# Nanobody design review: the Aeromonas DUF3850 protein

The surface the binder covers is mostly strands and loops, with a helix at one edge, and it mixes hydrophobic side chains with acidic and polar ones. It belongs to a DUF3850 domain-containing protein from Aeromonas, and the binder is a nanobody. All structures and changes in binding here are computed, not measured.

Target sequence: MIHELKIAPCYFSAVESGEKTFEIRDNRDRGFQKGDLVVLKEYDRKVPIESFRFTGKQITKVITYVTNYEQQPGFVVFAMADPDQISKEHAV

Starting nanobody: QVQLQESGGGLVQAGGSLRLSCAASGSNVSSYVVGWYRQAPGKQRELVAVIARRYTAYADSVKGRFTISRDNAKNTVYLQMDSLRPEDTAVYYCNANDRRVGSVAYWGQGTQVTVSS

Folding the sequences together gives this model.
Amino acid sequence: MIHELKIAPCYFSAVESGEKTFEIRDNRDRGFQKGDLVVLKEYDRKVPIESFRFTGKQITKVITYVTNYEQQPGFVVFAMADPDQISKEHAV
Amino acid sequence: QVQLQESGGGLVQAGGSLRLSCAASGSNVSSYVVGWYRQAPGKQRELVAVIARRYTAYADSVKGRFTISRDNAKNTVYLQMDSLRPEDTAVYYCNANDRRVGSVAYWGQGTQVTVSS
């Protein structure tokens, strides 16, 4: 349904530019599915004080495909796209 | 940059309805992904509904009871809340971020919703 995920600044930049259209994530307690919404929140683990690690930047994507082929147990790869490219009929 | 102002909160009996409004100014709300969050006392802020241009999504806890919508002419996003329960009691916030690029999220001030049994 709706997933809020932390993402390192280098990967956030790649998603923002359009180079990175996928994520590799532990799926044991999430249940990532096609049509789910993902909010990627930029999180800089190099900042010492945890309350400052969220930079305030975020980007919203919709999962378009999920596979666990050749992944470690419990992990998936999911593809994601801009919500603007998804019709209301197909997203719910 | 966009400024957001929530309204429509209040006290309502369980099973009742409220419609929250998130009025935007400074920019067109249609340029943003708008979410409704809620925070109950002692709990983490929870994302409950999201609208982008043609896409909507809901948290499982509110699916089928809450409806997010946008009126571009009024530059406003709504959260229609039906079949309200005491556990829906929270401060409700809207936020907005740019649809096409990562951006700092803009937040409203929040509106209190209280559902009595």

Numbering is sequential along each chain, not by an antibody scheme. Each trial edits the parent sequence, meaning the best design so far. Residues are the binder's unless marked as the target's.

## 1. V33L

In silico, V33L should lower affinity for the target. V33 in CDR1 rests against target T60, and the leucine variant has no reliable pose. Leucine branches farther from the backbone, a shape that may fit this spot poorly. The parent sequence stands.

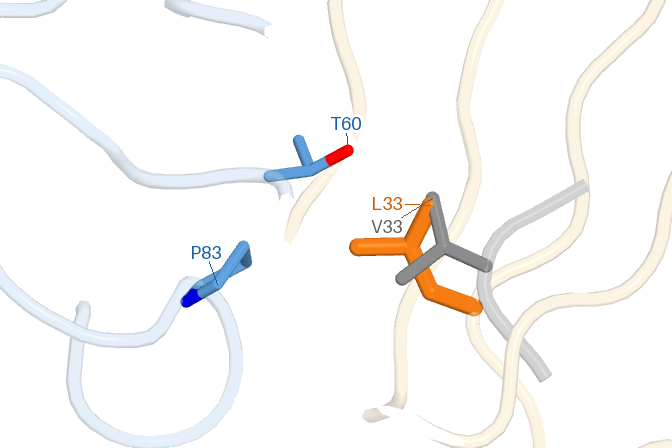
V33L near target T60 and P83; in close-ups the old side chain is gray, the new one orange and target residues blue. In every panel, a dashed line is a polar contact in that particular model; the text follows the consensus of the predictions, so the two can differ.

## 2. R53S/Y55R/S103L

Our model estimates that R53S/Y55R/S103L diminishes binding. In CDR2, R53 lies against target D84, while Y55 covers target L37 and V62 and hydrogen-bonds to the target's G35 backbone. S103 in CDR3 pairs backbones with target Q58. The variant cannot be placed with confidence, no single edit can be blamed, and all are dropped.

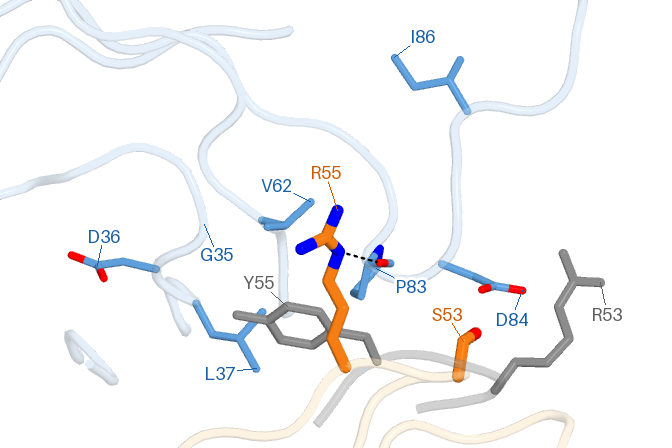
Y55R and R53S with target G35, L37, V62 and D84.

## 3. R54W/Y55P/Y58W

The predicted outcome of R54W/Y55P/Y58W for engagement of the target is a loss. R54 hydrogen-bonds to the target's D84 backbone, and Y58 only grazes target M1 and I2. Proline removes the ring at 55 and may distort CDR2, but without a dependable pose that is conjecture. None is kept.

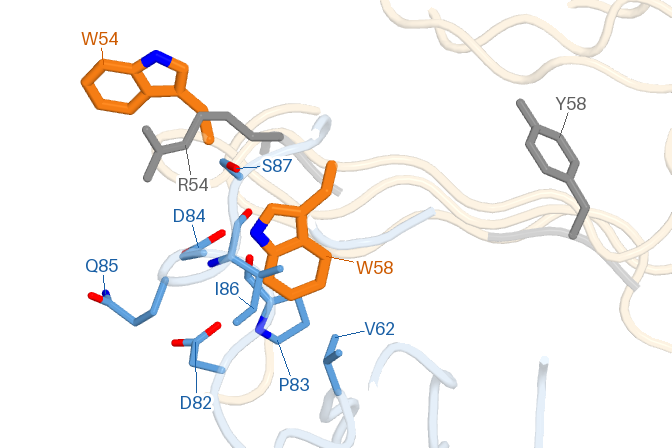
Y58W and R54W, overlaid on the parent's pose, with target V62 and D82 to S87.

## 4. R53N/A57P/S103A

The R53N/A57P/S103A variant's computed affinity decreases. A57 sits on target I2 and L37, where proline could strain the CDR2 backbone. The other edits shorten the side chain beside target D84 and remove a CDR3 hydroxyl. No convincing pose emerges to separate these effects, and the parent sequence stays.

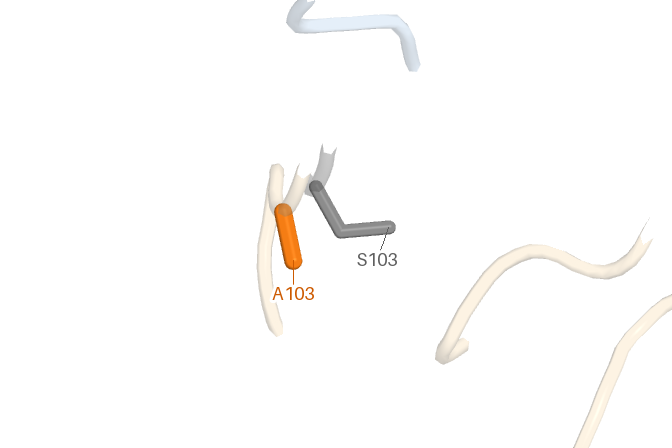
S103A, with no target residue close enough to be drawn.

## 5. R99Q

With R99Q, the predicted affinity of the binder rises. This CDR3 position gives up a salt bridge with target D84, and glutamine instead lies against target I59 and T60, hydrogen-bonding to the latter's backbone. Framework Y37 gains a hydrogen bond to target K41, and S103 reaches target F12, although N97 leaves target Q58. A neutral amide fitted to the strand seems worth more than the charge pair. R99Q joins the parent sequence.

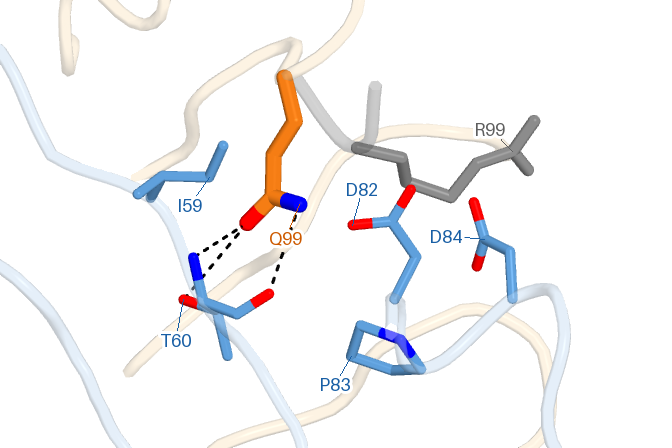
R99Q with target I59, T60 and D84.

## 6. S31R/R54G/S103P

In silico, S31R/R54G/S103P should weaken binding. Position 31 makes no lasting contact in either form, and glycine loses R54's faint touch on target I86 and K88. P103 keeps the backbone bond with target Q58 and adds contact with target E16. D60 meets target M1, but Y37 loses target K41. That lost bond or altered loop flexibility may be the cost, and the edits are discarded.

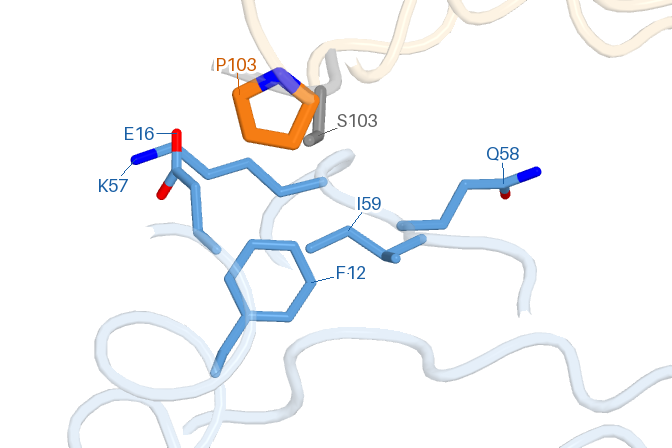
S103P with target F12, E16, K57 and Q58.

## 7. V104E

Our model estimates that V104E leaves binding about the same. Both side chains merely brush target G56 and K57, and glutamate forms no salt bridge with that lysine. D60 picks up target M1. This CDR3 side chain appears peripheral, and valine stays.

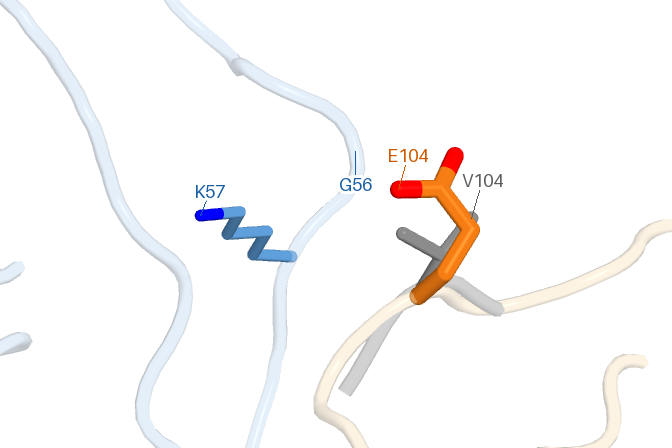
V104E beside target G56 and K57.

## 8. Y58R/N95Q/Q99N

For Y58R/N95Q/Q99N, the predicted outcome is essentially no change. R58 stays marginal, while the longer Q95 hydrogen-bonds to target Q58. The shorter N99 keeps the bond to the target's T60 backbone but no longer reaches target I59. N97 and V104 gain contacts as S103 loses target F12 and its backbone pairing. Gains and losses plausibly cancel, and the parent sequence is retained.

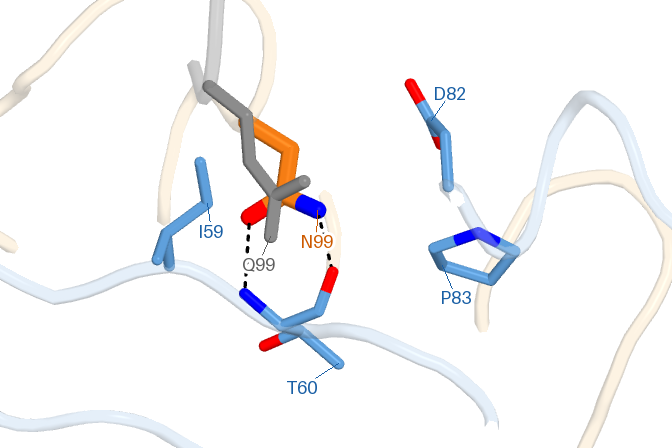
Q99N with target I59 and T60.

## 9. V33I

The V33I variant's modelled affinity is roughly maintained. Isoleucine keeps target T60 and extends to target P83, while framework L47 gains a backbone hydrogen bond to target E4. Unlike leucine, isoleucine shares valine's beta branch, which may explain why it is tolerated. Valine remains.

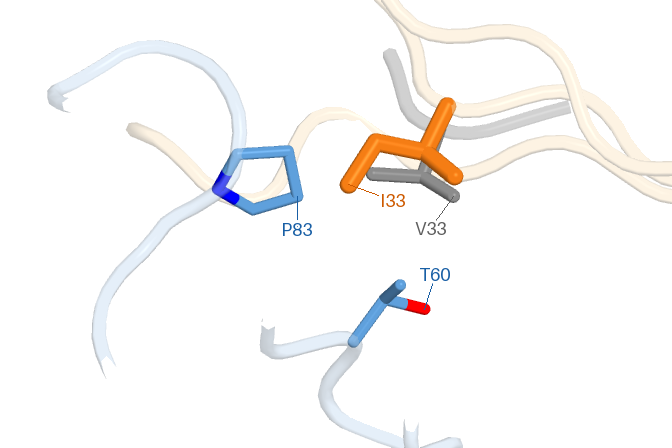
V33I with target T60 and P83.

## 10. Y55I/N95L/G102H

With Y55I/N95L/G102H, predicted affinity stays about where it was. I55 trades tyrosine's contacts with target G35, L37 and V62 for target P83 and I86. L95 leans on target Q58, and H102 finds no steady partner. Y37 switches from target K41 to E4, and D60 meets target M1. The contacts seem rearranged without net benefit, so nothing carries forward.

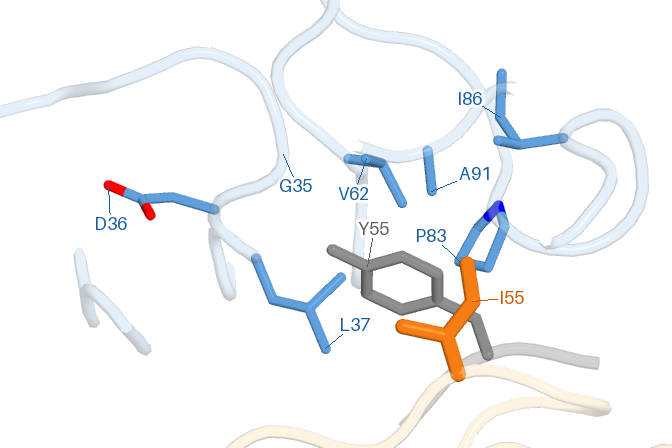
Y55I with target L37, V62, P83 and I86.

## 11. R54Y/Y55R/S103N

In silico, R54Y/Y55R/S103N should raise affinity for the target. Y54 lies along target D84, I86 and S87, a loop that R54 only skimmed. R55 keeps target L37 and V62, adds target P83 and hydrogen-bonds to the target's I86 backbone, as suits a long chain with a polar tip. N103 retains its backbone pairing, contacts target F12 and I59, and hydrogen-bonds to target E16.

Elsewhere, Y58 pairs backbones with target I2, N97 bonds to target Q58 and D60 touches target M1. Y55R was also part of the loss in trial 2, so the credit goes to the combination. All three edits enter the parent sequence.

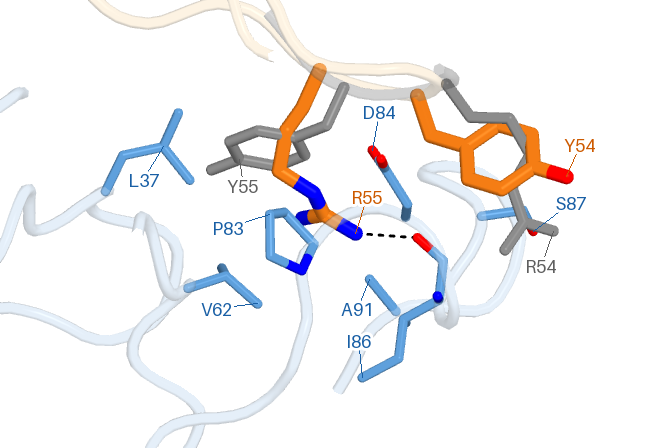
Y55R and R54Y with target L37, V62, P83, D84 and I86.

## 12. A52N/R53H/Y58F

Our model estimates that A52N/R53H/Y58F sharply diminishes binding. A52 sits against target P83, R53 holds target D84 through packing and its own backbone, and Y58 pairs with target I2. A larger residue at 52 or a ring at 53 could disturb CDR2, but no trustworthy pose is available to show it. The set is dropped.

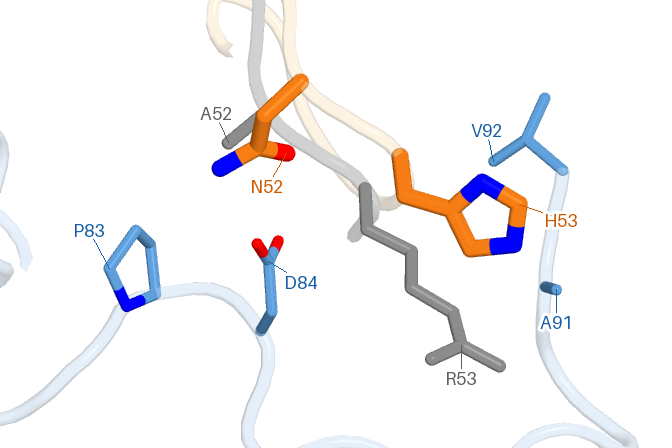
A52N and R53H with target P83 and D84.

## 13. A52S/Y58F/N97V

The predicted outcome of A52S/Y58F/N97V is an improvement. S52 keeps target P83, and its small hydroxyl adds a hydrogen bond to target D84. F58 preserves the backbone pairing with target I2, making Y58F an unlikely sole cause of the previous loss. V97 replaces hydrogen bonds to target Q58 with packing.

Y37 now bonds to target Q58, and the Y54 backbone to target D84. Q99 loses one hydrogen bond to target T60 but keeps the bond to its backbone. The three edits, whose shares cannot be separated, are carried forward.

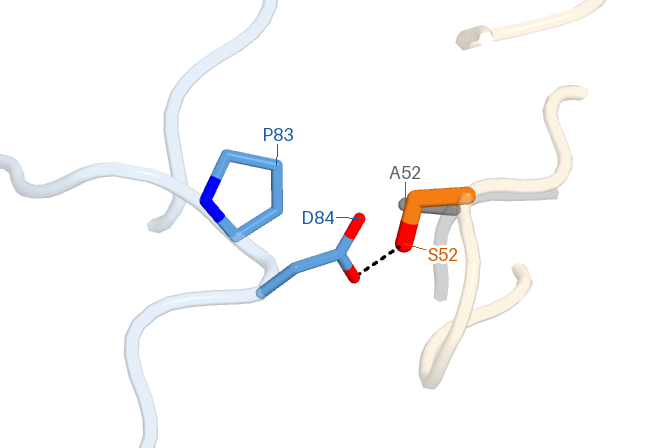
A52S with target P83 and D84.

## 14. R53S/R55L/V97K

The R53S/R55L/V97K variant's computed affinity drops steeply. Serine shortens the side chain on target D84, leucine cannot make R55's hydrogen bond (now to the target's P83 backbone), and lysine brings a charge to where V97 meets target Q58. Any of these could matter, as the pose is unresolved. The parent sequence stands.

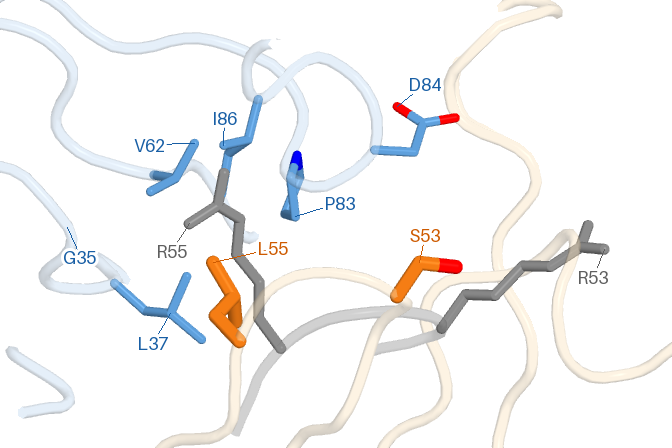
R55L and R53S with target L37, V62, P83 and D84.

## 15. R55Y/N95H/Q99W

With R55Y/N95H/Q99W, predicted affinity falls a long way, and no credible pose remains. Rings replace R55 and the amides that bond to target Q58 and T60. Tyrosine served at 55 in earlier parents, so suspicion leans toward crowding at 95 or 99, though neither is isolated. None is adopted.

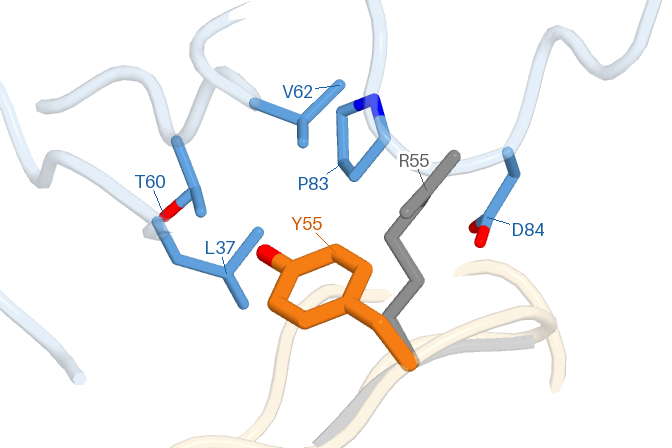
R55Y, overlaid on the parent's pose, with target L37, V62 and P83.

## 16. S52R/R53H/Q99Y

In silico, S52R/R53H/Q99Y should greatly lower affinity. The edits put a long side chain where S52 meets target P83 and D84, and rings at 53 and where Q99 lies on target I59 and T60. Crowding is a reasonable guess, but the placement is too uncertain to confirm it. The parent sequence is unchanged.

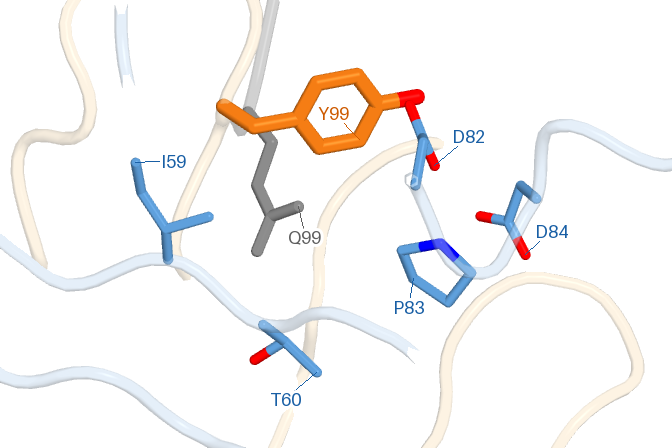
Q99Y, overlaid on the parent's pose, with target I59, T60 and D82 to D84.

## 17. S52Y/R53H/Y54N

Our model estimates that S52Y/R53H/Y54N severely diminishes binding. Y52 and H53 still touch target D84, but N54 has no stable contact, and all three positions lose their hydrogen bonds to that aspartate. R55 also slips off target V62. Touching the acidic loop apparently cannot replace bonding to it, and the edits are dropped.

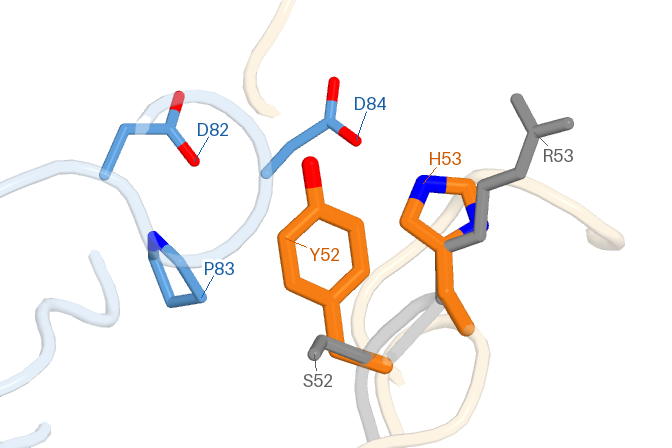
S52Y and R53H with target D82, P83 and D84.

## 18. R53K

The predicted outcome of R53K is no appreciable change. Lysine reproduces both the packing and the backbone hydrogen bond with target D84, suggesting that a long, basic side chain suffices here. Arginine stays.

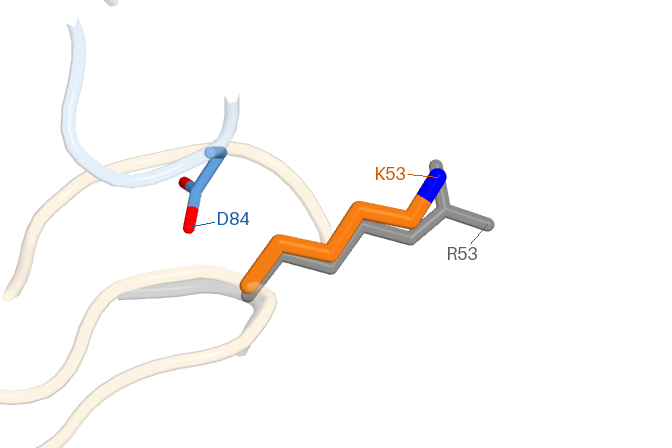
R53K with target D84.

## 19. Y54R/Q99R/N103S

The Y54R/Q99R/N103S variant's modelled affinity decreases. All three edits restore starting residues. R54 keeps target D84 and adds target I86, while S103 keeps its hydrogen bonds but trades target I59 for K57. R99 leaves target I59 and T60 for a salt bridge with target D82, and Y37 loses target Q58. As in trial 5, contact with the strand seems preferable to a charge pair. The parent sequence is kept.

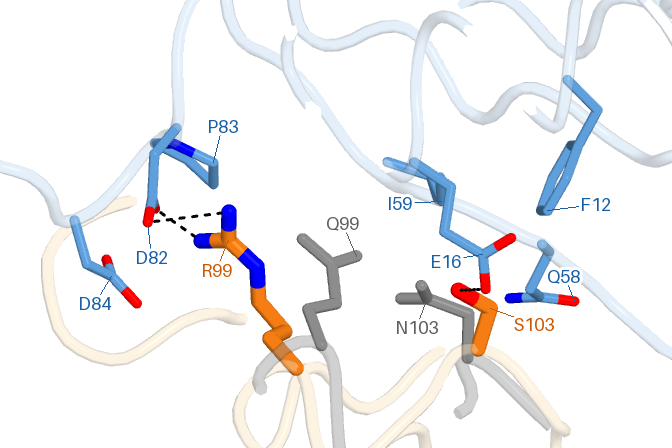
N103S and Q99R with target F12, E16, Q58, I59 and D82.

## The best design

The best design comes from trial 13 and carries A52S/R54Y/Y55R/Y58F/N97V/R99Q/S103N. It is predicted to bind far better than the start, with a confidently modelled interface.

Final nanobody: QVQLQESGGGLVQAGGSLRLSCAASGSNVSSYVVGWYRQAPGKQRELVAVISRYRTAFADSVKGRFTISRDNAKNTVYLQMDSLRPEDTAVYYCNAVDQRVGNVAYWGQGTQVTVSS

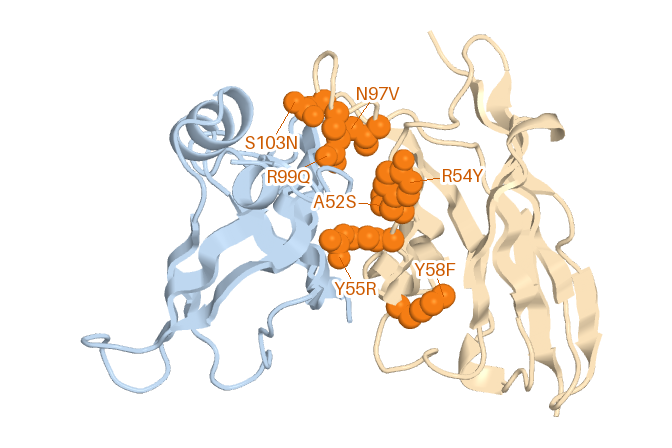
The final complex, with the target pale blue, the binder pale orange and side chains that differ from the start as orange spheres.

## What this target wants

The predictions favor a CDR2 that hydrogen-bonds to the target's P83–D84 loop, with small serine at 52, arginine or lysine at 53, and the Y54/R55 pair. L47, V50, R55 and A57 cover the hydrophobic patch of target I2, L37, V39 and V62, while position 58 pairs its backbone with target I2.

Along the target's G56–T60 stretch, they favor backbone pairing from 103 and 105, a neutral amide at 99 and a beta-branched residue at 33. Y37, N95 and V97 surround target Q58, and N103 links target F12 and E16. Of the retained edits, only R99Q is isolated as a predicted gain.

The predictions argue against leucine at 33 and arginine at 99, despite its salt bridges. Bulk at 52, rings at 99, serine, asparagine or histidine at 53, and proline in CDR2 also look best avoided, although each was seen only alongside other edits.